Nanobody design against a Rhizobium quinol monooxygenase

A phenylalanine on a strand near the C terminus marks this site on a quinol monooxygenase from an unclassified Rhizobium. The binder, a nanobody, starts with CDR3 along that strand and with CDR2 and framework residues against neighboring helices. All structures and binding changes here come from computation, not experiment.

Target sequence: MKRPYKFIVTIELVPGTRDEILARAPDVQARTRAETGCLSYDCFTCTDDPNRLVFVEAWRDETAYAEHLLQEHTQRFLEFYEPFHRSFIFETITADT

Starting nanobody: QVQLQESGGGLVQPGGSLRLSCAASGDIADIFLAGWYRQAPGHQRELVAVKLEGTKGLYTESVKGRFTISRDNARKMVYLQMNSLKPEDTAVYYCNADIQLPGAPAGVFYDYWGQGTQVTVSS

This is the structural model for those sequences.
């Protein structure tokens, strides 16, 4: 039985870049949610830190996430924000057995 | 201090092979996700191969069947075997990895990039 791959991605932004990234978030969410292996994909902002974004993601398995990385919309978004982030922390969520 | 360093690039004839290596130096606990990107002059950077621990590698269409990504966690190495090279494969190749630092909570990874290694396939 395969367990879903669930994780949180926390991104610290270069100041002044938030609105440009958020303008793209609805499209990235819609395209990502349409991928066969996507269970959920949501972008969140921090109420008191304008330079912190959080993505909460769930994928059917590891392969589905790897396929997501190969998608054109994924690569365009990652390349776009690459110069605007200061840190990227990937945190897996593991369910109890 | 963690650093990624690529090696194994160079000049090769069409149809030839190269093996790229990416060494994770410094004190690390684990590598979760590894990928190889490339960028040719005048082109956007593209992901060509990606592999999570315990899974098969996945590849962009233009390199399927020719390139193989692999990992050696004991040696903290990531590899890209490139066979049947074409002039279109000429690019700077970058290693990218999500790395668990010693003492970090389970499942927490930080993203690192290497500096790149040049691959030139002469016609």
């Amino acid at each position: 039985m395969k367990r879903p791959y669930k994780f949180i991605v926390t991104i610290e932004l270069v100041p002044g870049t938030r609105d440009e990234i958020l303008a793209r978030a609805p499209d990235v969410q819609a395209r990502t949610r349409a991928e066969t292996g996507c269970l959920s994909y949501d972008c969140f902002t921090c109420t008191d830190d304008p330079n912190r974004l959080v993505f909460v993601e769930a994928w059917r398995d590891e392969t589905a996430y790897a396929e997501h990385l190969l998608q054109e919309h994924t690569q365009r978004f990652l390349e776009f924000y690459e110069p605007f982030h200061r840190s990227f922390i990937f945190e897996t969520i593991t369910a109890d057995t | 201090q963690v650093q990624l360093q690529e090696s194994g690039g160079g000049l090769v004839q069409p149809g030839g092979s190269l093996r790229l290596s990416c060494a994770a130096s410094g004190d690390i606990a684990d590598i979760f996700l590894a990928g190889w990107y490339r960028q040719a002059p005048g082109h956007q950077r593209e992901l060509v191969a990606v592999k999570l621990e315990g899974t098969k590698g996945l590849y962009t269409e233009s390199v399927k069947g020719r390139f193989t990504i692999s990992r050696d966690n004991a040696r903290k190495m990531v590899y890209l075997q490139m066979n049947s090279l074409k002039p279109e494969d000429t690019a700077v190749y970058y290693c990218n990895a999500d790395i668990q630092l010693p003492g970090a909570p389970a499942g927490v990874f930080y993203d690192y990039w290497g500096q790149g290694t040049q691959v030139t396939v002469s016609s």

Numbering is sequential along each chain, with no antibody scheme. Each candidate applies replacements to the incumbent, the best design so far, and is compared with it.

1. L52S+F109I+Y110W. In CDR2, L52 rests against target Y5, E62 and A66. In CDR3, F109 contacts target F90 and T92, and Y110 contacts I89. When this set is modeled, the complex is greatly destabilized, and the starting design stays. No reliable pose emerges, so the loss cannot be traced to a particular contact or replacement.

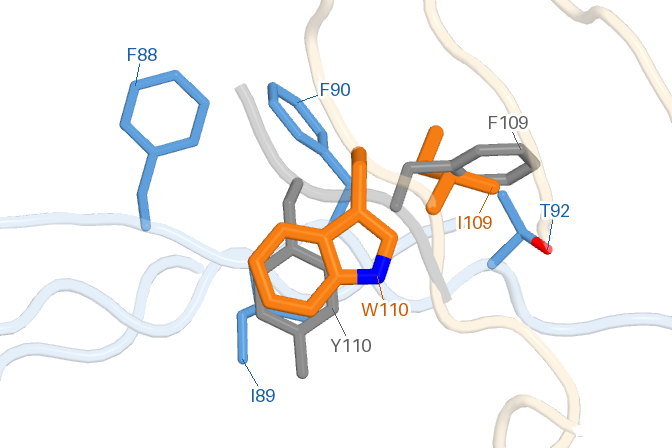
F109I and Y110W with target F88, I89, F90 and T92; old side chains are gray, new ones orange and target residues blue. The close-ups each come from a single predicted structure, whose polar contacts are dashed; a bond that most other predictions lack is treated as absent in the text.

2. L58T+V108T. CDR2 residue L58 lies on target T63, A66, E67 and L70, and CDR3 residue V108 on E91. The pair raises predicted affinity and becomes the incumbent. T58 keeps all but T63, while T108 only grazes target S87, F88 and I89. CDR3 shifts two residues along the strand: binder G107 now forms a backbone hydrogen bond with F90 instead of T92, and F109 with F88 instead of F90. This register may fit better, though neither replacement is isolated.

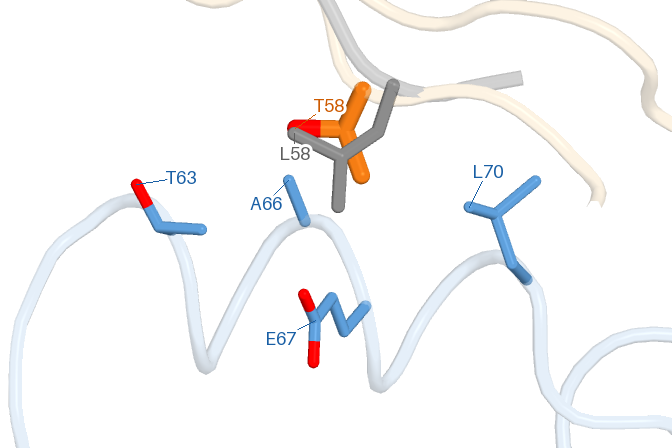
L58T with target T63, A66, E67 and L70.

3. F109L. Binder F109 bonds to the backbone of target F88 and sits against F88 and F90. The candidate is likely on par with the incumbent, which stays. Leucine keeps all these contacts, suggesting that an aliphatic side chain can also cover the two rings.

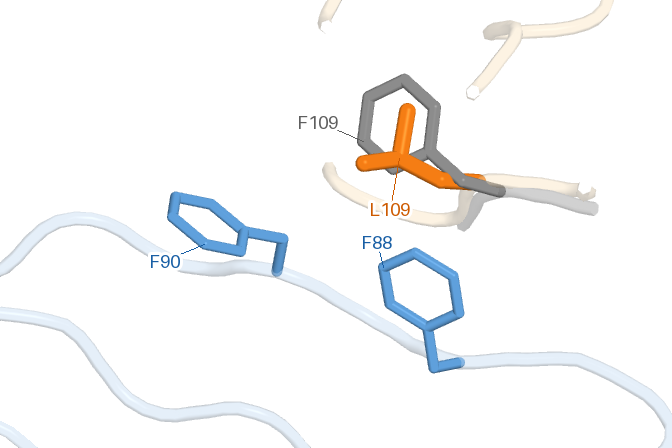
F109L with target F88 and F90.

4. T108Y. Binder T108 has only light contact with target S87, F88 and I89. With tyrosine here, the modeled interaction is undermined, and the replacement is dropped. Y108 lies against I89, but the backbone bond from binder F109 to F88 disappears, as does a hydrogen bond from framework Y37 to target Q75. The bulky ring may disturb the strand pairing.

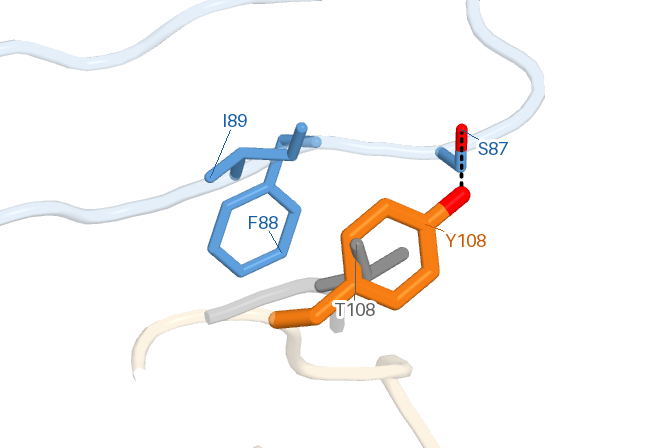
T108Y with target S87, F88 and I89.

5. D98V+F109W. Both CDR3 residues contact target F88, and F109 also reaches F90. Applied together, the replacements are predicted to be neutral and are not kept. V98 still meets F88, while W109 retains the backbone bond but packs only against F90. Extra hydrophobic surface apparently brings no net gain.

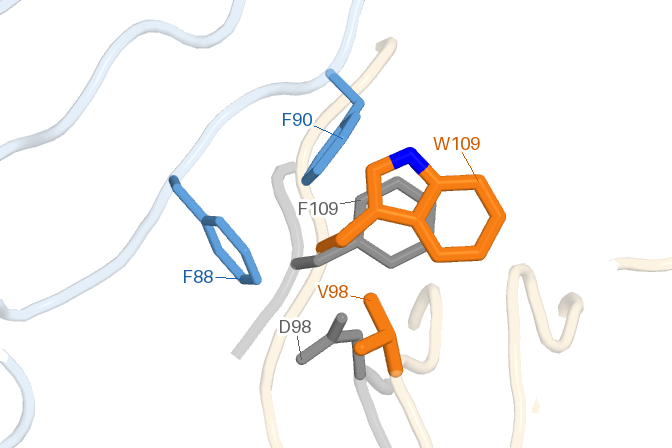
F109W and D98V with target F88 and F90.

6. G107D+Y110E. Binder G107 pairs with the backbone of target F90, and Y110 rests on S87. In the model, the candidate performs like the incumbent and is set aside. D107 keeps the backbone bond despite lying near the like charge of target E91, and E110 only brushes R86 and S87. Neither original side chain seems essential.

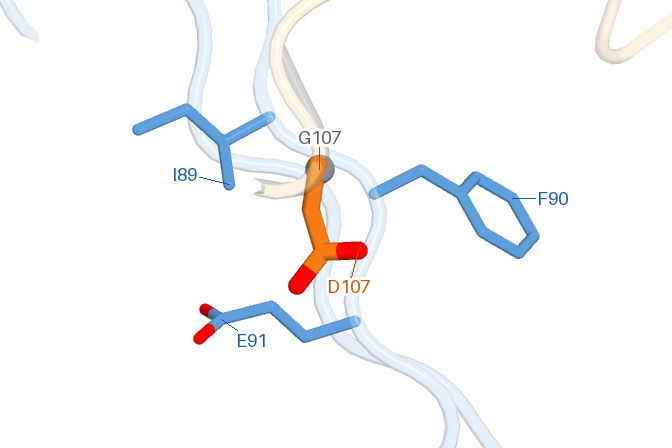
G107D with target I89, F90 and E91.

7. F109Y. Binder F109 covers target F88 and F90 and bonds to the F88 backbone. When tyrosine is modeled here, the complex is stabilized, giving a new incumbent. The contacts are unchanged and do not explain the gain. Possibly the hydroxyl suits a partly exposed position while the ring preserves the packing.

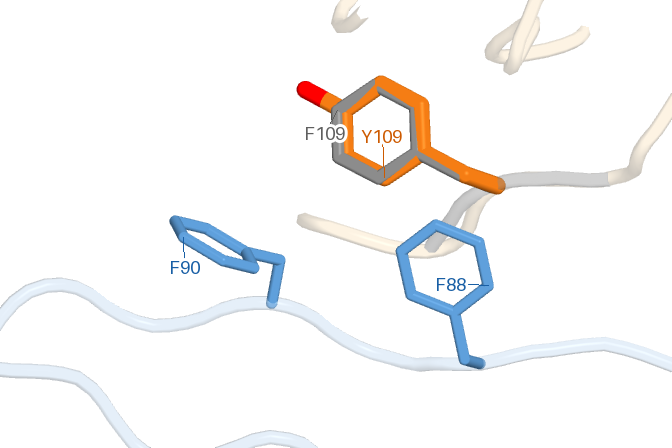
F109Y with target F88 and F90.

8. D98Q. Binder D98 sits against target F88. The replacement lowers predicted affinity and is discarded. Q98 contacts F90 instead, and CDR1 and CDR2 contacts rearrange, with binder L33 leaving target L69 and T55 leaving E62. Since valine kept the F88 contact in candidate 5, length may matter more here than charge.

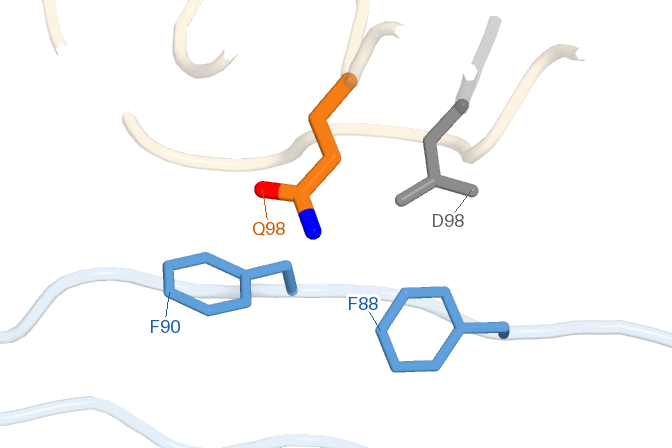
D98Q with target F88 and F90.

9. L33W+Y59I+A106L. CDR1 residue L33 contacts target L69, while CDR2 Y59 and CDR3 A106 just graze L70 and I89, respectively. The candidate is likely far looser than the incumbent, which stays. W33 hydrogen bonds to target Y5 and meets E62, Y65 and A66; I59 remains marginal and L106 has no stable contact. Binder R45, L52 and T55 each lose a helix contact. The tryptophan may crowd its neighbors, but it is not tested alone.

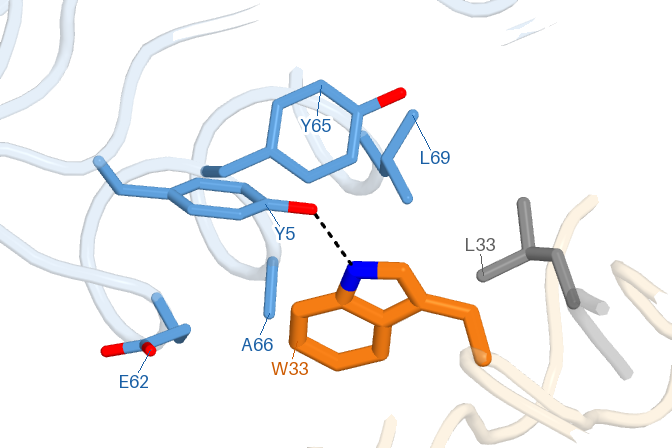
L33W with target Y5, E62, Y65, A66 and L69.

10. Y59F+T108I+Y109E. Binder Y59 brushes target L70, T108 brushes S87 through I89, and Y109 covers F88 and F90. These replacements severely undermine the predicted interaction and are dropped. F59 stays peripheral, I108 settles on I89, and E109 keeps the backbone bond but loses F90. A carboxylate is probably a poor partner for two aromatic rings, although the other replacements may share the cost.

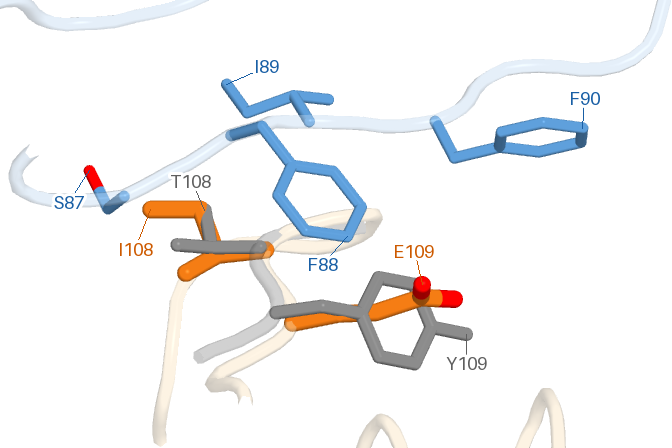
Y109E and T108I with target S87, F88, I89 and F90.

11. F32L+G54D+D111R. CDR1 residue F32 contacts target F90, and CDR2 G54 has no stable partner. CDR3 D111 hydrogen bonds to target H85 but lies near the like charge of E82. The set is predicted to be beneficial and becomes the incumbent. L32 reaches both F88 and F90, D54 stays out of contact, and R111 lightly touches L78, E82 and H85. Relief of charge repulsion and broader ring coverage are both plausible causes, and this candidate cannot separate them.

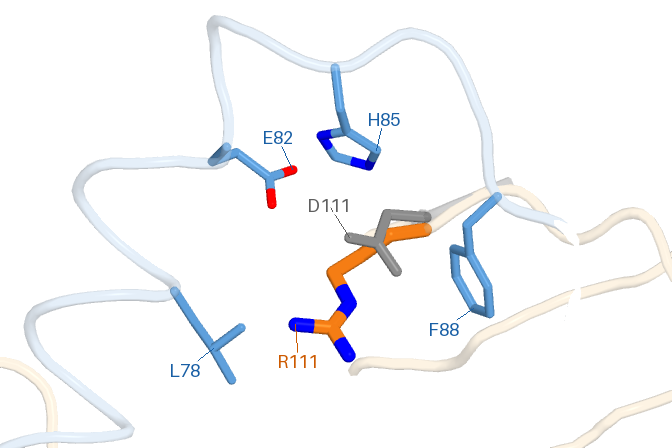
D111R with target L78, E82, H85 and F88.

12. T58D. Binder T58 lies on target A66, E67 and L70. By prediction, the candidate performs like the incumbent, and threonine stays. D58 keeps only A66, which suggests that the other two contacts contribute little.

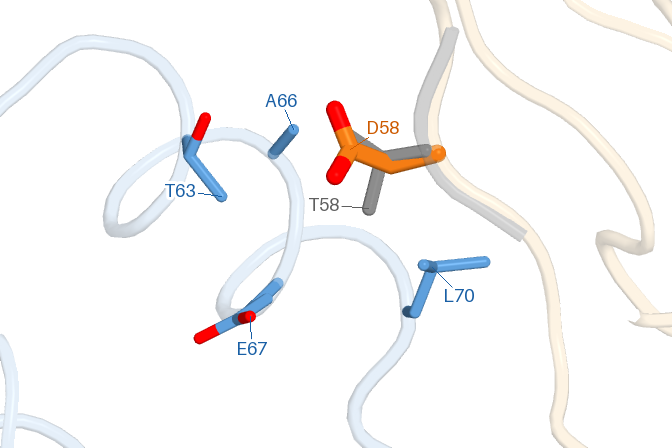
T58D with target T63, A66, E67 and L70.

13. Y109K. Binder Y109 covers target F88 and F90 and bonds to the F88 backbone. When lysine is modeled here, the complex is destabilized, so tyrosine stays. K109 still touches both rings, but the backbone bond is lost and binder L32 leaves both. A flexible, charged side chain probably holds this hydrophobic cluster together less well.

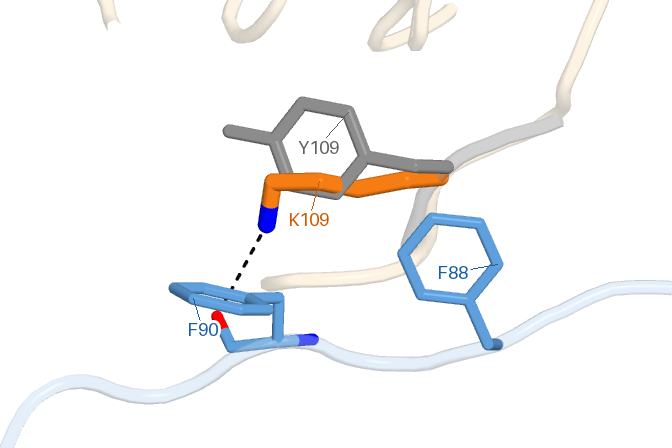
Y109K with target F88 and F90.

14. V50Y+G107R+Y110V. CDR2 residue V50 contacts target A66, G107 pairs with the F90 backbone, and Y110 rests on S87. The set sharply lowers predicted affinity and is discarded. Y50 and R107 add hydrogen bonds to the backbones of A66 and F90, respectively, and V110 keeps S87. However, binder L47 loses its bond to target Q75, L52 leaves E62, and T58 leaves E67. Bulk at position 50 may push the binder off the helices, though no replacement is isolated.

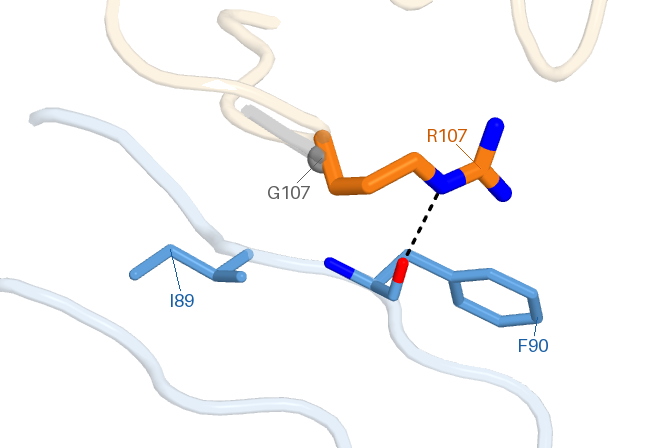
G107R with target I89 and F90.

15. T55G. CDR2 residue T55 sits against target E62. The candidate is likely on par with the incumbent and is not kept. Glycine hardly reaches E62, so this side-chain contact appears dispensable.

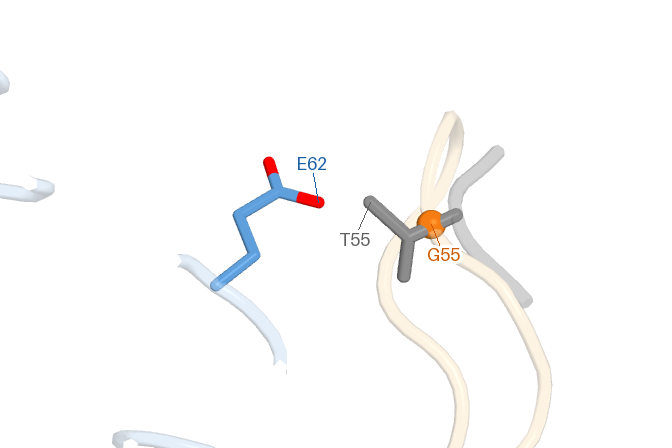
T55G with target E62.

16. I28V+G103S+A106P. CDR1 I28 and CDR3 G103 make no stable target contact, and A106 only grazes target I89. The modeled interaction is undisturbed, and the incumbent stays. None of the new residues holds a contact, consistent with positions outside the main interface.

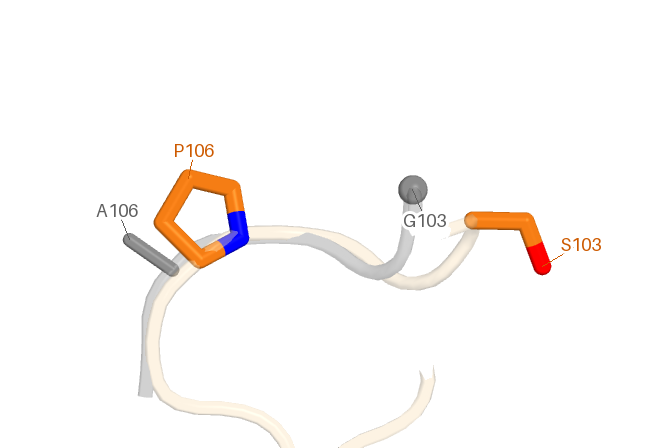
A106P and G103S, with no target residue near enough to draw.

17. I28V+A106P. Binder I28 is again out of contact, with A106 at the fringe of target I89. This pair is predicted to be neutral and is set aside. V28 has no partner and P106 brushes I89, so the loop seems to accept proline without benefiting from it.

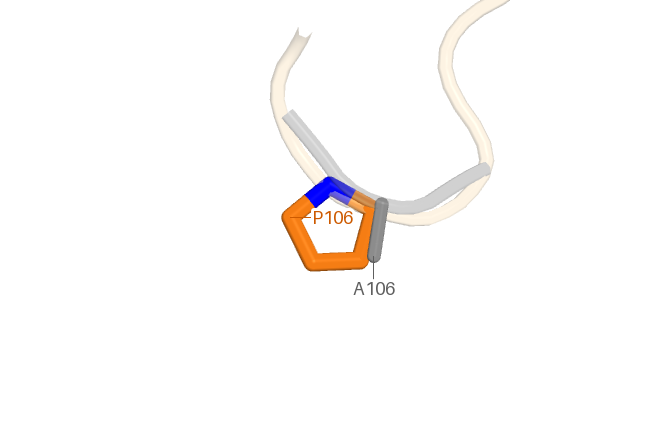
A106P, with no target residue near enough to draw.

18. Y59F+T108V. Binder Y59 lightly touches target L70, and T108 skims S87, F88 and I89. In the model, the candidate underperforms the incumbent and is dropped. F59 remains marginal and V108 packs against I89, so the contacts do not explain the loss. Each replacement removes a hydroxyl, and either could be responsible.

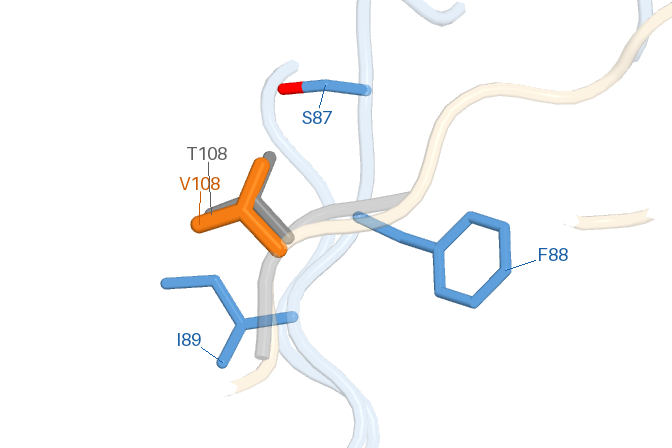
T108V with target S87, F88 and I89.

The best design is candidate 11, carrying F32L+G54D+L58T+V108T+F109Y+D111R. It is predicted to bind far better than the starting nanobody, with moderate confidence in the modeled interface.

Final nanobody: QVQLQESGGGLVQPGGSLRLSCAASGDIADILLAGWYRQAPGHQRELVAVKLEDTKGTYTESVKGRFTISRDNARKMVYLQMNSLKPEDTAVYYCNADIQLPGAPAGTYYRYWGQGTQVTVSS

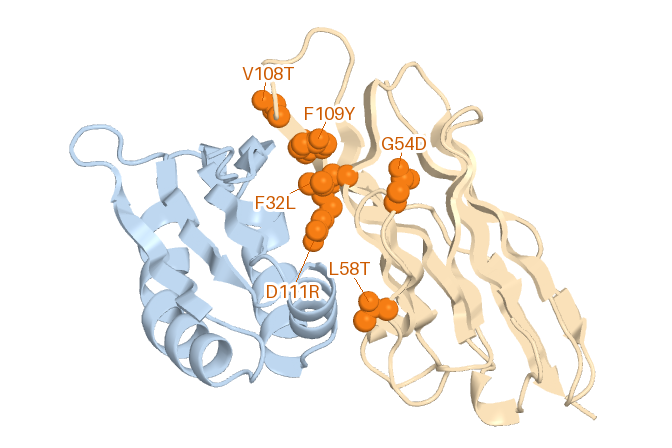
The final complex, with the target pale blue, the binder pale orange and side chains that differ from the start as orange spheres.

The predictions favor a CDR3 paired with the target strand, through backbone bonds from binder 107 to F90 and from 109 to F88. Around those two rings, they favor tyrosine at 109 over phenylalanine or lysine, with leucine at 32 and a short side chain at 98 alongside. Threonine is preferred at 108: every later candidate that packs a more hydrophobic residue against target I89 fares worse, though only tyrosine is tested alone. Arginine at 111, near target E82, belongs to a favored combination.

On the helices, the modeled interface rests on compact hydrophobic residues: binder L33 and L47 against target L69, V50 against A66, and L52 against E62 and nearby Y5. Framework Q44 and R45 hydrogen bond to target R76. Binder positions 28, 55, 58, 103 and 106 tolerate the small replacements tried. The predictions argue against charge at 109 and glutamine at 98 and, less directly, against large aromatics at 33 or 50, whose new hydrogen bonds come with lost contacts elsewhere.